# Minibinder mutations at the surface of a Furfurilactobacillus ASCH domain-containing protein

The binder covers a surface of loops, short strands and helices on an ASCH domain-containing protein from Furfurilactobacillus, where acidic side chains lie beside aromatic rings and methionines. The 84-residue minibinder meets it with several strands and a C-terminal tail. All structures and outcomes here are computed predictions, not assay results.

Target sequence: MKQTSTTVKKFWQAYCQSIGRQLPQPDAWSFGMTTSMANELADLVVKSKKTATTSAFIEGEAVTQVGDYDIILNGDNQPVAIIQNVVSEIMPYQQVSAEHAYHEGEGDRTLAYWRRVHEAFFREEGAQDHYQFSNQLLMSCEVFELRATQASLADNLEANE

Starting binder and initial working design: MSIKERIPRVRVNVLDDDGDVVEVYDIDISSIDKSYKDGNISIYIRDEYIYITVVHDGYKHLFVVDRDGNQSVNKYPYNMRLKI

The two are predicted to dock like this:
Amino acid sequence: MKQTSTTVKKFWQAYCQSIGRQLPQPDAWSFGMTTSMANELADLVVKSKKTATTSAFIEGEAVTQVGDYDIILNGDNQPVAIIQNVVSEIMPYQQVSAEHAYHEGEGDRTLAYWRRVHEAFFREEGAQDHYQFSNQLLMSCEVFELRATQASLADNLEANE
Amino acid sequence: MSIKERIPRVRVNVLDDDGDVVEVYDIDISSIDKSYKDGNISIYIRDEYIYITVVHDGYKHLFVVDRDGNQSVNKYPYNMRLKI
Repeated sequence: MKQTSTTVKKFWQAYCQSIGRQLPQPDAWSFGMTTSMANELADLVVKSKKTATTSAFIEGEAVTQVGDYDIILNGDNQPVAIIQNVVSEIMPYQQVSAEHAYHEGEGDRTLAYWRRVHEAFFREEGAQDHYQFSNQLLMSCEVFELRATQASLADNLEANE
Repeated sequence: MSIKERIPRVRVNVLDDDGDVVEVYDIDISSIDKSYKDGNISIYIRDEYIYITVVHDGYKHLFVVDRDGNQSVNKYPYNMRLKI
């Protein structure tokens, strides 16, 4: 029996089959900057511990809209989850709430932990990508629902090989 | 010892959705001061990391190289801000 990674196209088609609808394939991407962060955050999504995410909001860049799907890749660039956005809000970094931090699911799920990790992340991204982090930097804060995982699509993935 | 002295050259492989190599870059890091940009490739050198971004087929592939030469790579739509 051949052990092969599921491609993004096959993963999406298995989902479409599971819901009885053909939808346009969404973007596929990884959380964070590193393999380690991509794996850790994707695992939190698959386990339903992470239902929110934050990114810097830079004018002119794409922002996920309510109803949009995304395919989540792990640190080996393998698709592991399908999510659908249900909230999208723009706010200054200093206004991100303890409730949002809790739903990002990281560490002890406190706002203090969230701030330590996210300030470090955005300072590093800003250094490489030409923006400066500050407490007034606008954030895109998103809430999403888990729609599918490798496990939930296993029968369809095997049938479509 | 600077990261350029430790890692004077870097090779990065760009993979498609099927995991096949579609582009290869063999980069002389020692020849780059702080940053380099040409076409679809951007390189930014920090004290602890080398960041290499390759845009291919509507996606940005971000390679992060540490002082030991270990690489990680994440893939994003080219105009999407990284999410955490």

## Y51N+Y59N+M80Q

The binder's strand residue Tyr51 hydrogen-bonds to target Glu124 and rests against Gln128. Binder Tyr59 grazes target Asp27 and Ala28, while Met80 in the tail lies on target Trp29. The predicted verdict on binding: greatly worsened.

Asn51 only brushes target Gln128, Asn59 makes no lasting contact, and Gln80 hydrogen-bonds to target Thr64. Lost packing may outweigh that new bond. The starting design stays.

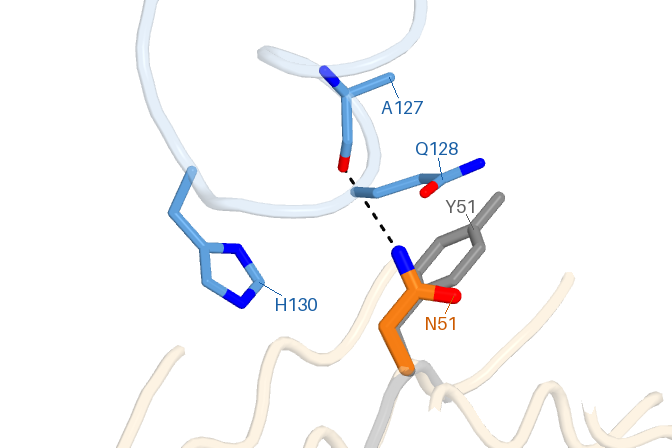
Y51N near target Ala127, Gln128 and His130, with the old side chain gray, the new one orange and target residues blue. In every panel, a dashed line is a polar contact in that particular model; only those that persist from model to model count as bonds in the text.

## N79L+I84V

In the binder's tail, Asn79 skims target Glu61 and Ala62, and Ile84 sits among target Met37, His118, Phe121 and Phe122. The binder carrying both mutations is predicted to underperform the working design.

Leu79 remains peripheral. Val84 keeps the backbone hydrogen bonds but no longer reaches target Met37 or Phe122, which suggests an underfilled pocket.

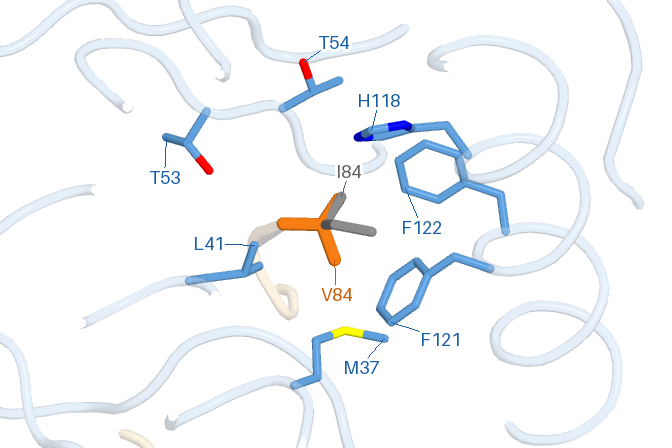
I84V among target Met37, His118, Phe121 and Phe122.

## Y49E+Y51I+P77E

Binder Tyr49, in a loop, has no stable partner. Tyr51 engages target Glu124 and Gln128, and Pro77 lies against target Asp27 and Trp29. If we introduce these mutations, we expect much looser binding.

The binder shifts, neither glutamate holds a contact, and Ile51 merely grazes target Gly60. Lost packing and extra negative charge near an acidic surface are both plausible causes.

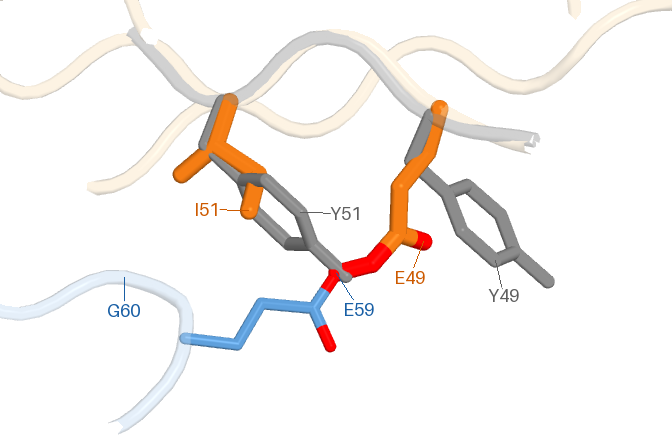
Y51I and Y49E with target Glu59 and Gly60.

## Y59K+L62M

On the binder's sixth strand, Tyr59 lightly touches target Asp27 and Ala28, and Leu62 leans on target Met33. What this pair produces is far weaker predicted binding.

The variant cannot be placed reliably on the target, so there are no new contacts to explain the loss.

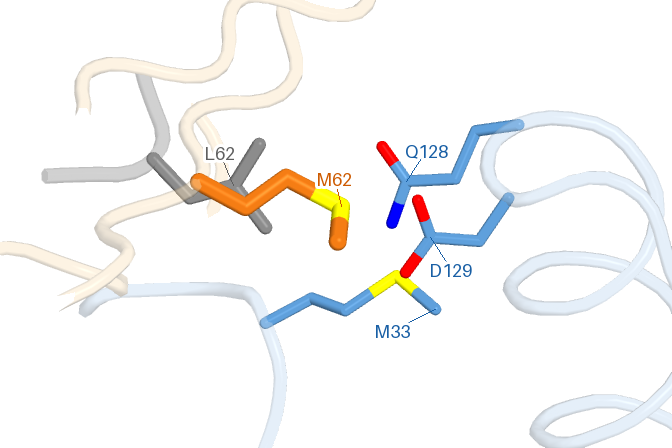
L62M overlaid beside target Met33, Gln128 and Asp129.

## N74V

Asn74, on the binder's seventh strand, hydrogen-bonds to the backbone of target Thr34. The modelled interface with N74V is likely better than that of the working design.

Val74 nestles against target Ser30, Gly32, Met33 and Thr34. Binder Ser72 and Val73 gain hydrogen bonds to target Thr35, and Tyr59 to target Asp27, although Tyr76 loses its bond to target Gly32. A nonpolar, strand-favoring side chain probably seats this strand better. N74V is carried forward.

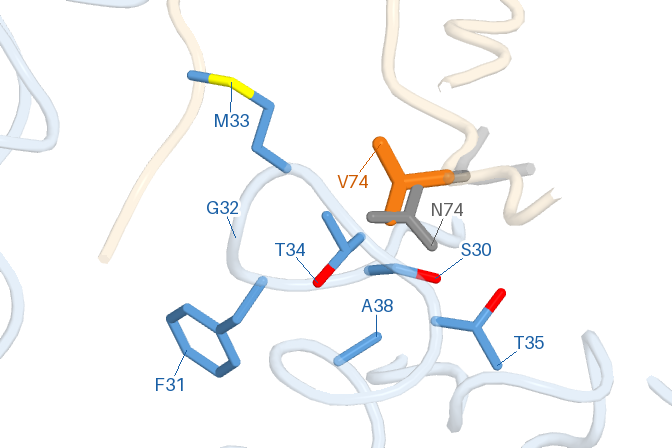
N74V beside target Ser30 through Thr35.

## K37S

Lys37, on the binder's third strand, has no lasting contact with the target. With K37S in place, the binder appears to match the working design in predicted binding.

Ser37 is equally unengaged, which fits the result. The working design is unchanged.

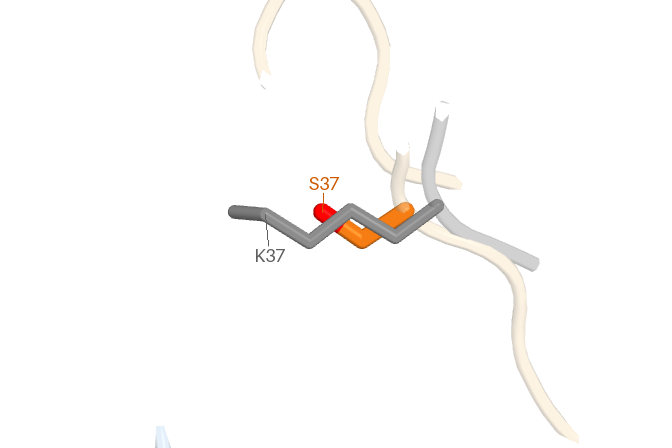
K37S, with no target residue near enough to draw.

## D18E+K37S+R46N

In the binder's loops, Asp18 brushes target Thr7, while Arg46 forms a salt bridge with target Glu124 and touches Ala127. Binder Lys37 has no steady partner. The predicted verdict on binding: improved.

None of the new side chains holds a target contact and the salt bridge is gone, so contacts do not explain the gain. All three mutations join the working design.

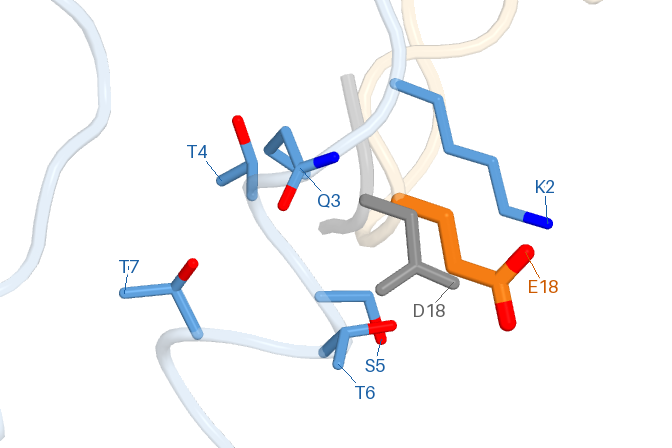
D18E near target Lys2 through Thr7.

## V74F+M80A+K83L

Binder Val74 lies along the target's Ser30 to Thr34 loop, and Met80 on target Trp29. Binder Lys83 rests on target Trp29 and Phe31, hydrogen-bonds to Thr64 and pairs with Glu142. The binder carrying these mutations is predicted to fall far short of the working design.

Phe74 touches less of the loop and Ala80 loses contact. Leu83 keeps the aromatic neighbors but cannot bond to target Thr64 or Glu142. Any of these losses could contribute.

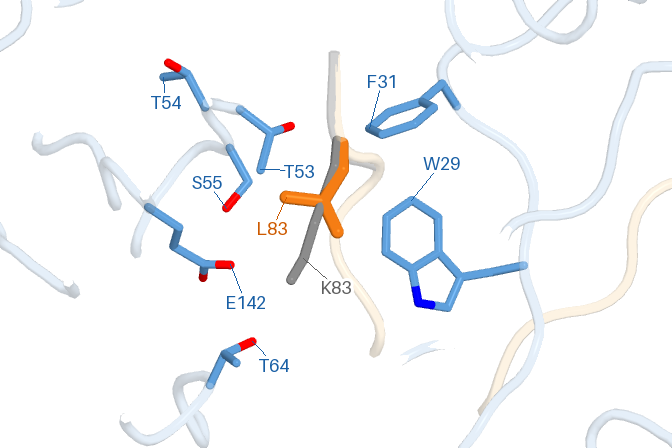
K83L with target Trp29, Phe31, Thr64 and Glu142.

## N70R+V74I

On the binder's seventh strand, Asn70 has no stable contact, and Val74 touches target Ser30, Gly32, Met33 and Thr34. If we introduce this pair, we expect roughly steady binding.

Arg70 finds no partner, while Ile74 keeps all those neighbors except Gly32, suggesting that either beta-branched aliphatic residue fits. The working design stays as it is.

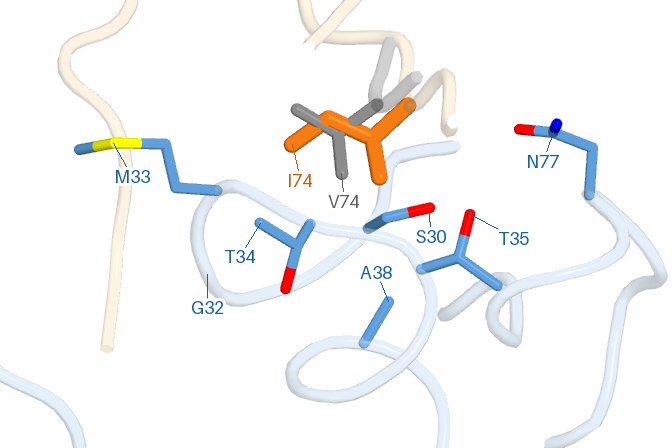
V74I beside target Ser30, Gly32, Met33 and Thr34.

## K75R+R81K

The binder's strand residue Lys75 pairs backbone to backbone with target Ser30. Tail residue Arg81 touches target Ile58 and Tyr131 and forms salt bridges with Glu61 and Asp129. What these mutations produce is tighter predicted binding.

Arg75 keeps the pairing, hydrogen-bonds to the backbone of target Ala28 and contacts target Leu73. Lys81 retains both bridges and also meets target Ala56 and Glu125. Binder Asp17 gains hydrogen bonds to target Val8 and Gln25. Broader contact with charge preserved may explain the gain, though neither mutation is isolated. Both are carried forward.

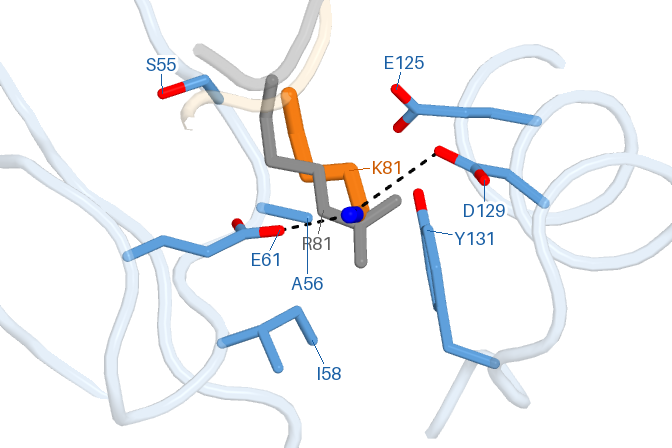
R81K among target Ile58, Glu61, Glu125, Asp129 and Tyr131.

## K60R+L62F+S72L

On the binder's strands, Lys60 forms a salt bridge with target Asp129, Leu62 touches target Met33, and Ser72 hydrogen-bonds to target Thr35. The modelled interface with these mutations is likely far worse than that of the working design.

No dependable binding arrangement emerges. All three replacements are larger and leucine lacks serine's hydroxyl, so crowding or lost hydrogen bonding is possible, but conjectural.

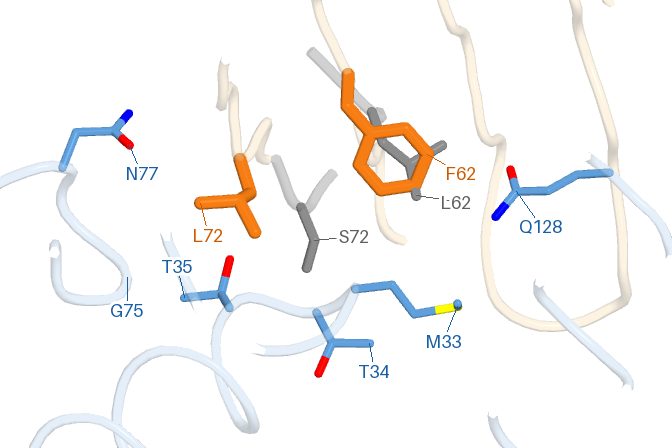
S72L and L62F with target Met33, Thr34, Thr35 and Gln128.

## K81V

Binder Lys81 bridges target Glu61 and Asp129 while lying against Ala56, Ile58, Glu125 and Tyr131. With K81V in place, the binder appears to trail the working design in predicted binding.

Val81 reaches only target Ile58 and Glu61, and both salt bridges vanish. Since arginine also makes those bridges, this site probably rewards length and positive charge. Lys81 stays.

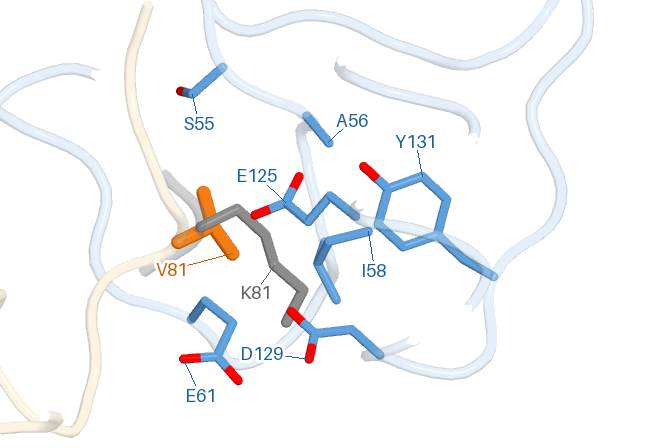
K81V among target Ile58, Glu61, Asp129 and Tyr131.

## L15Y+R75K+Y76E

On the binder's strands, Leu15 grazes target Asn77, Arg75 engages target Ala28, Ser30 and Leu73, and Tyr76 skims target Trp29 and Asp129. The predicted verdict on binding: sharply worsened.

The binder moves, and none of the new residues holds a contact. Earlier working designs accommodate Lys75, so that reversal seems an incomplete explanation. Repulsion between Glu76 and target Asp129 may contribute.

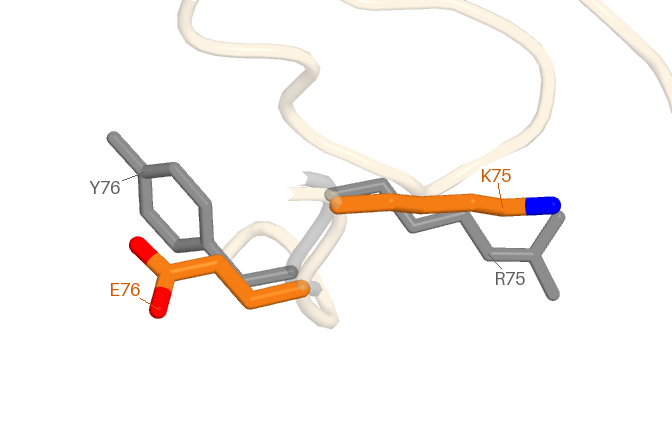
R75K and Y76E, with no target residue near enough to draw.

## Y51R+L62Y+I84W

Binder Tyr51 contacts target Glu124 and Gln128, Leu62 meets target Met33, and Ile84 occupies the aromatic pocket. The binder carrying this set is predicted to underperform the working design by a wide margin.

Arg51 forms a salt bridge with target Glu124, and Trp84 reaches target Leu41 and Val117 and hydrogen-bonds to Glu106. However, Trp84 misses target Phe122, Tyr62 leaves target Met33, and binder Tyr44 loses target Ala127 and Gln128. The added bulk may disturb the surrounding fit.

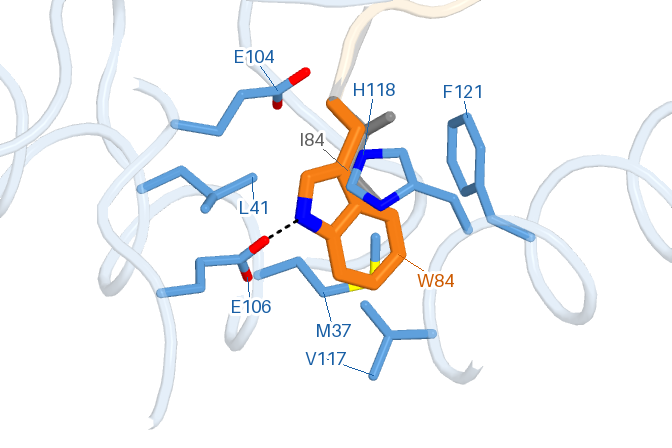
I84W among target Met37, Leu41, Glu106, Val117, His118 and Phe121.

## E18L+N79D+L82H

In the binder's loops, Glu18 now touches target Thr7, Asn79 shares a backbone hydrogen bond with target Ala62, and Leu82 sits against target Met33, Phe121 and Glu125. If we introduce these mutations, we expect looser binding.

Those contacts persist, and His82 adds a hydrogen bond to target Gly32. Yet binder Lys60 loses its bridge to target Asp129, and Ser72 its bonds to target Thr35. These indirect losses may be responsible, and the mutations are dropped.

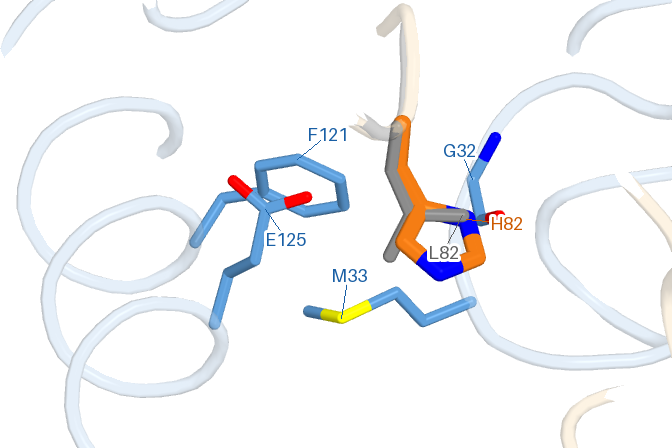
L82H with target Gly32, Met33, Phe121 and Glu125.

## D18E+K37S+R46N+N74V+K75R+R81K

The best design carries these mutations and is predicted to bind far better than the starting binder, with a confidently modelled interface.

Final sequence: MSIKERIPRVRVNVLDDEGDVVEVYDIDISSIDKSYSDGNISIYINDEYIYITVVHDGYKHLFVVDRDGNQSVVRYPYNMKLKI

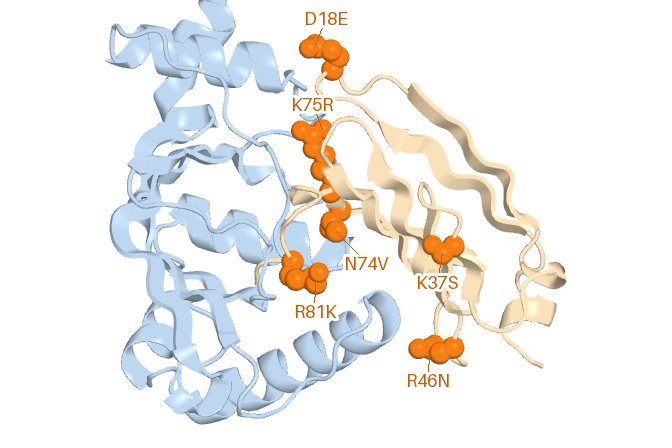
The final complex, with the target pale blue, the binder pale orange and side chains that differ from the start as orange spheres.

## What this target wants from a binder

The predictions favor a binder tail that alternates positive and hydrophobic side chains. Lys81 pairs with target Glu61 and Asp129, Leu82 covers target Met33 and Phe121, and Lys83 reaches target Glu142. Ile84 fills the aromatic pocket while its backbone bonds to target Lys50, Thr53 and Thr54.

Along the binder's seventh strand, they favor valine at 74, with isoleucine apparently tolerated. The best model also uses a small hydroxyl side chain at 72, arginine at 75 and proline at 77. On other strands, it keeps Tyr44 and Tyr51 against the target helix bearing Gln128, Lys60 beside target Asp129, and Leu62 on target Met33.

The clearest thing to avoid is a short, uncharged residue at binder position 81. The predictions also disfavor replacing Tyr51 or Leu62, resizing Ile84, removing the charge at 83, and adding acids at 76 or 77, although each of those warnings rests on combined mutations.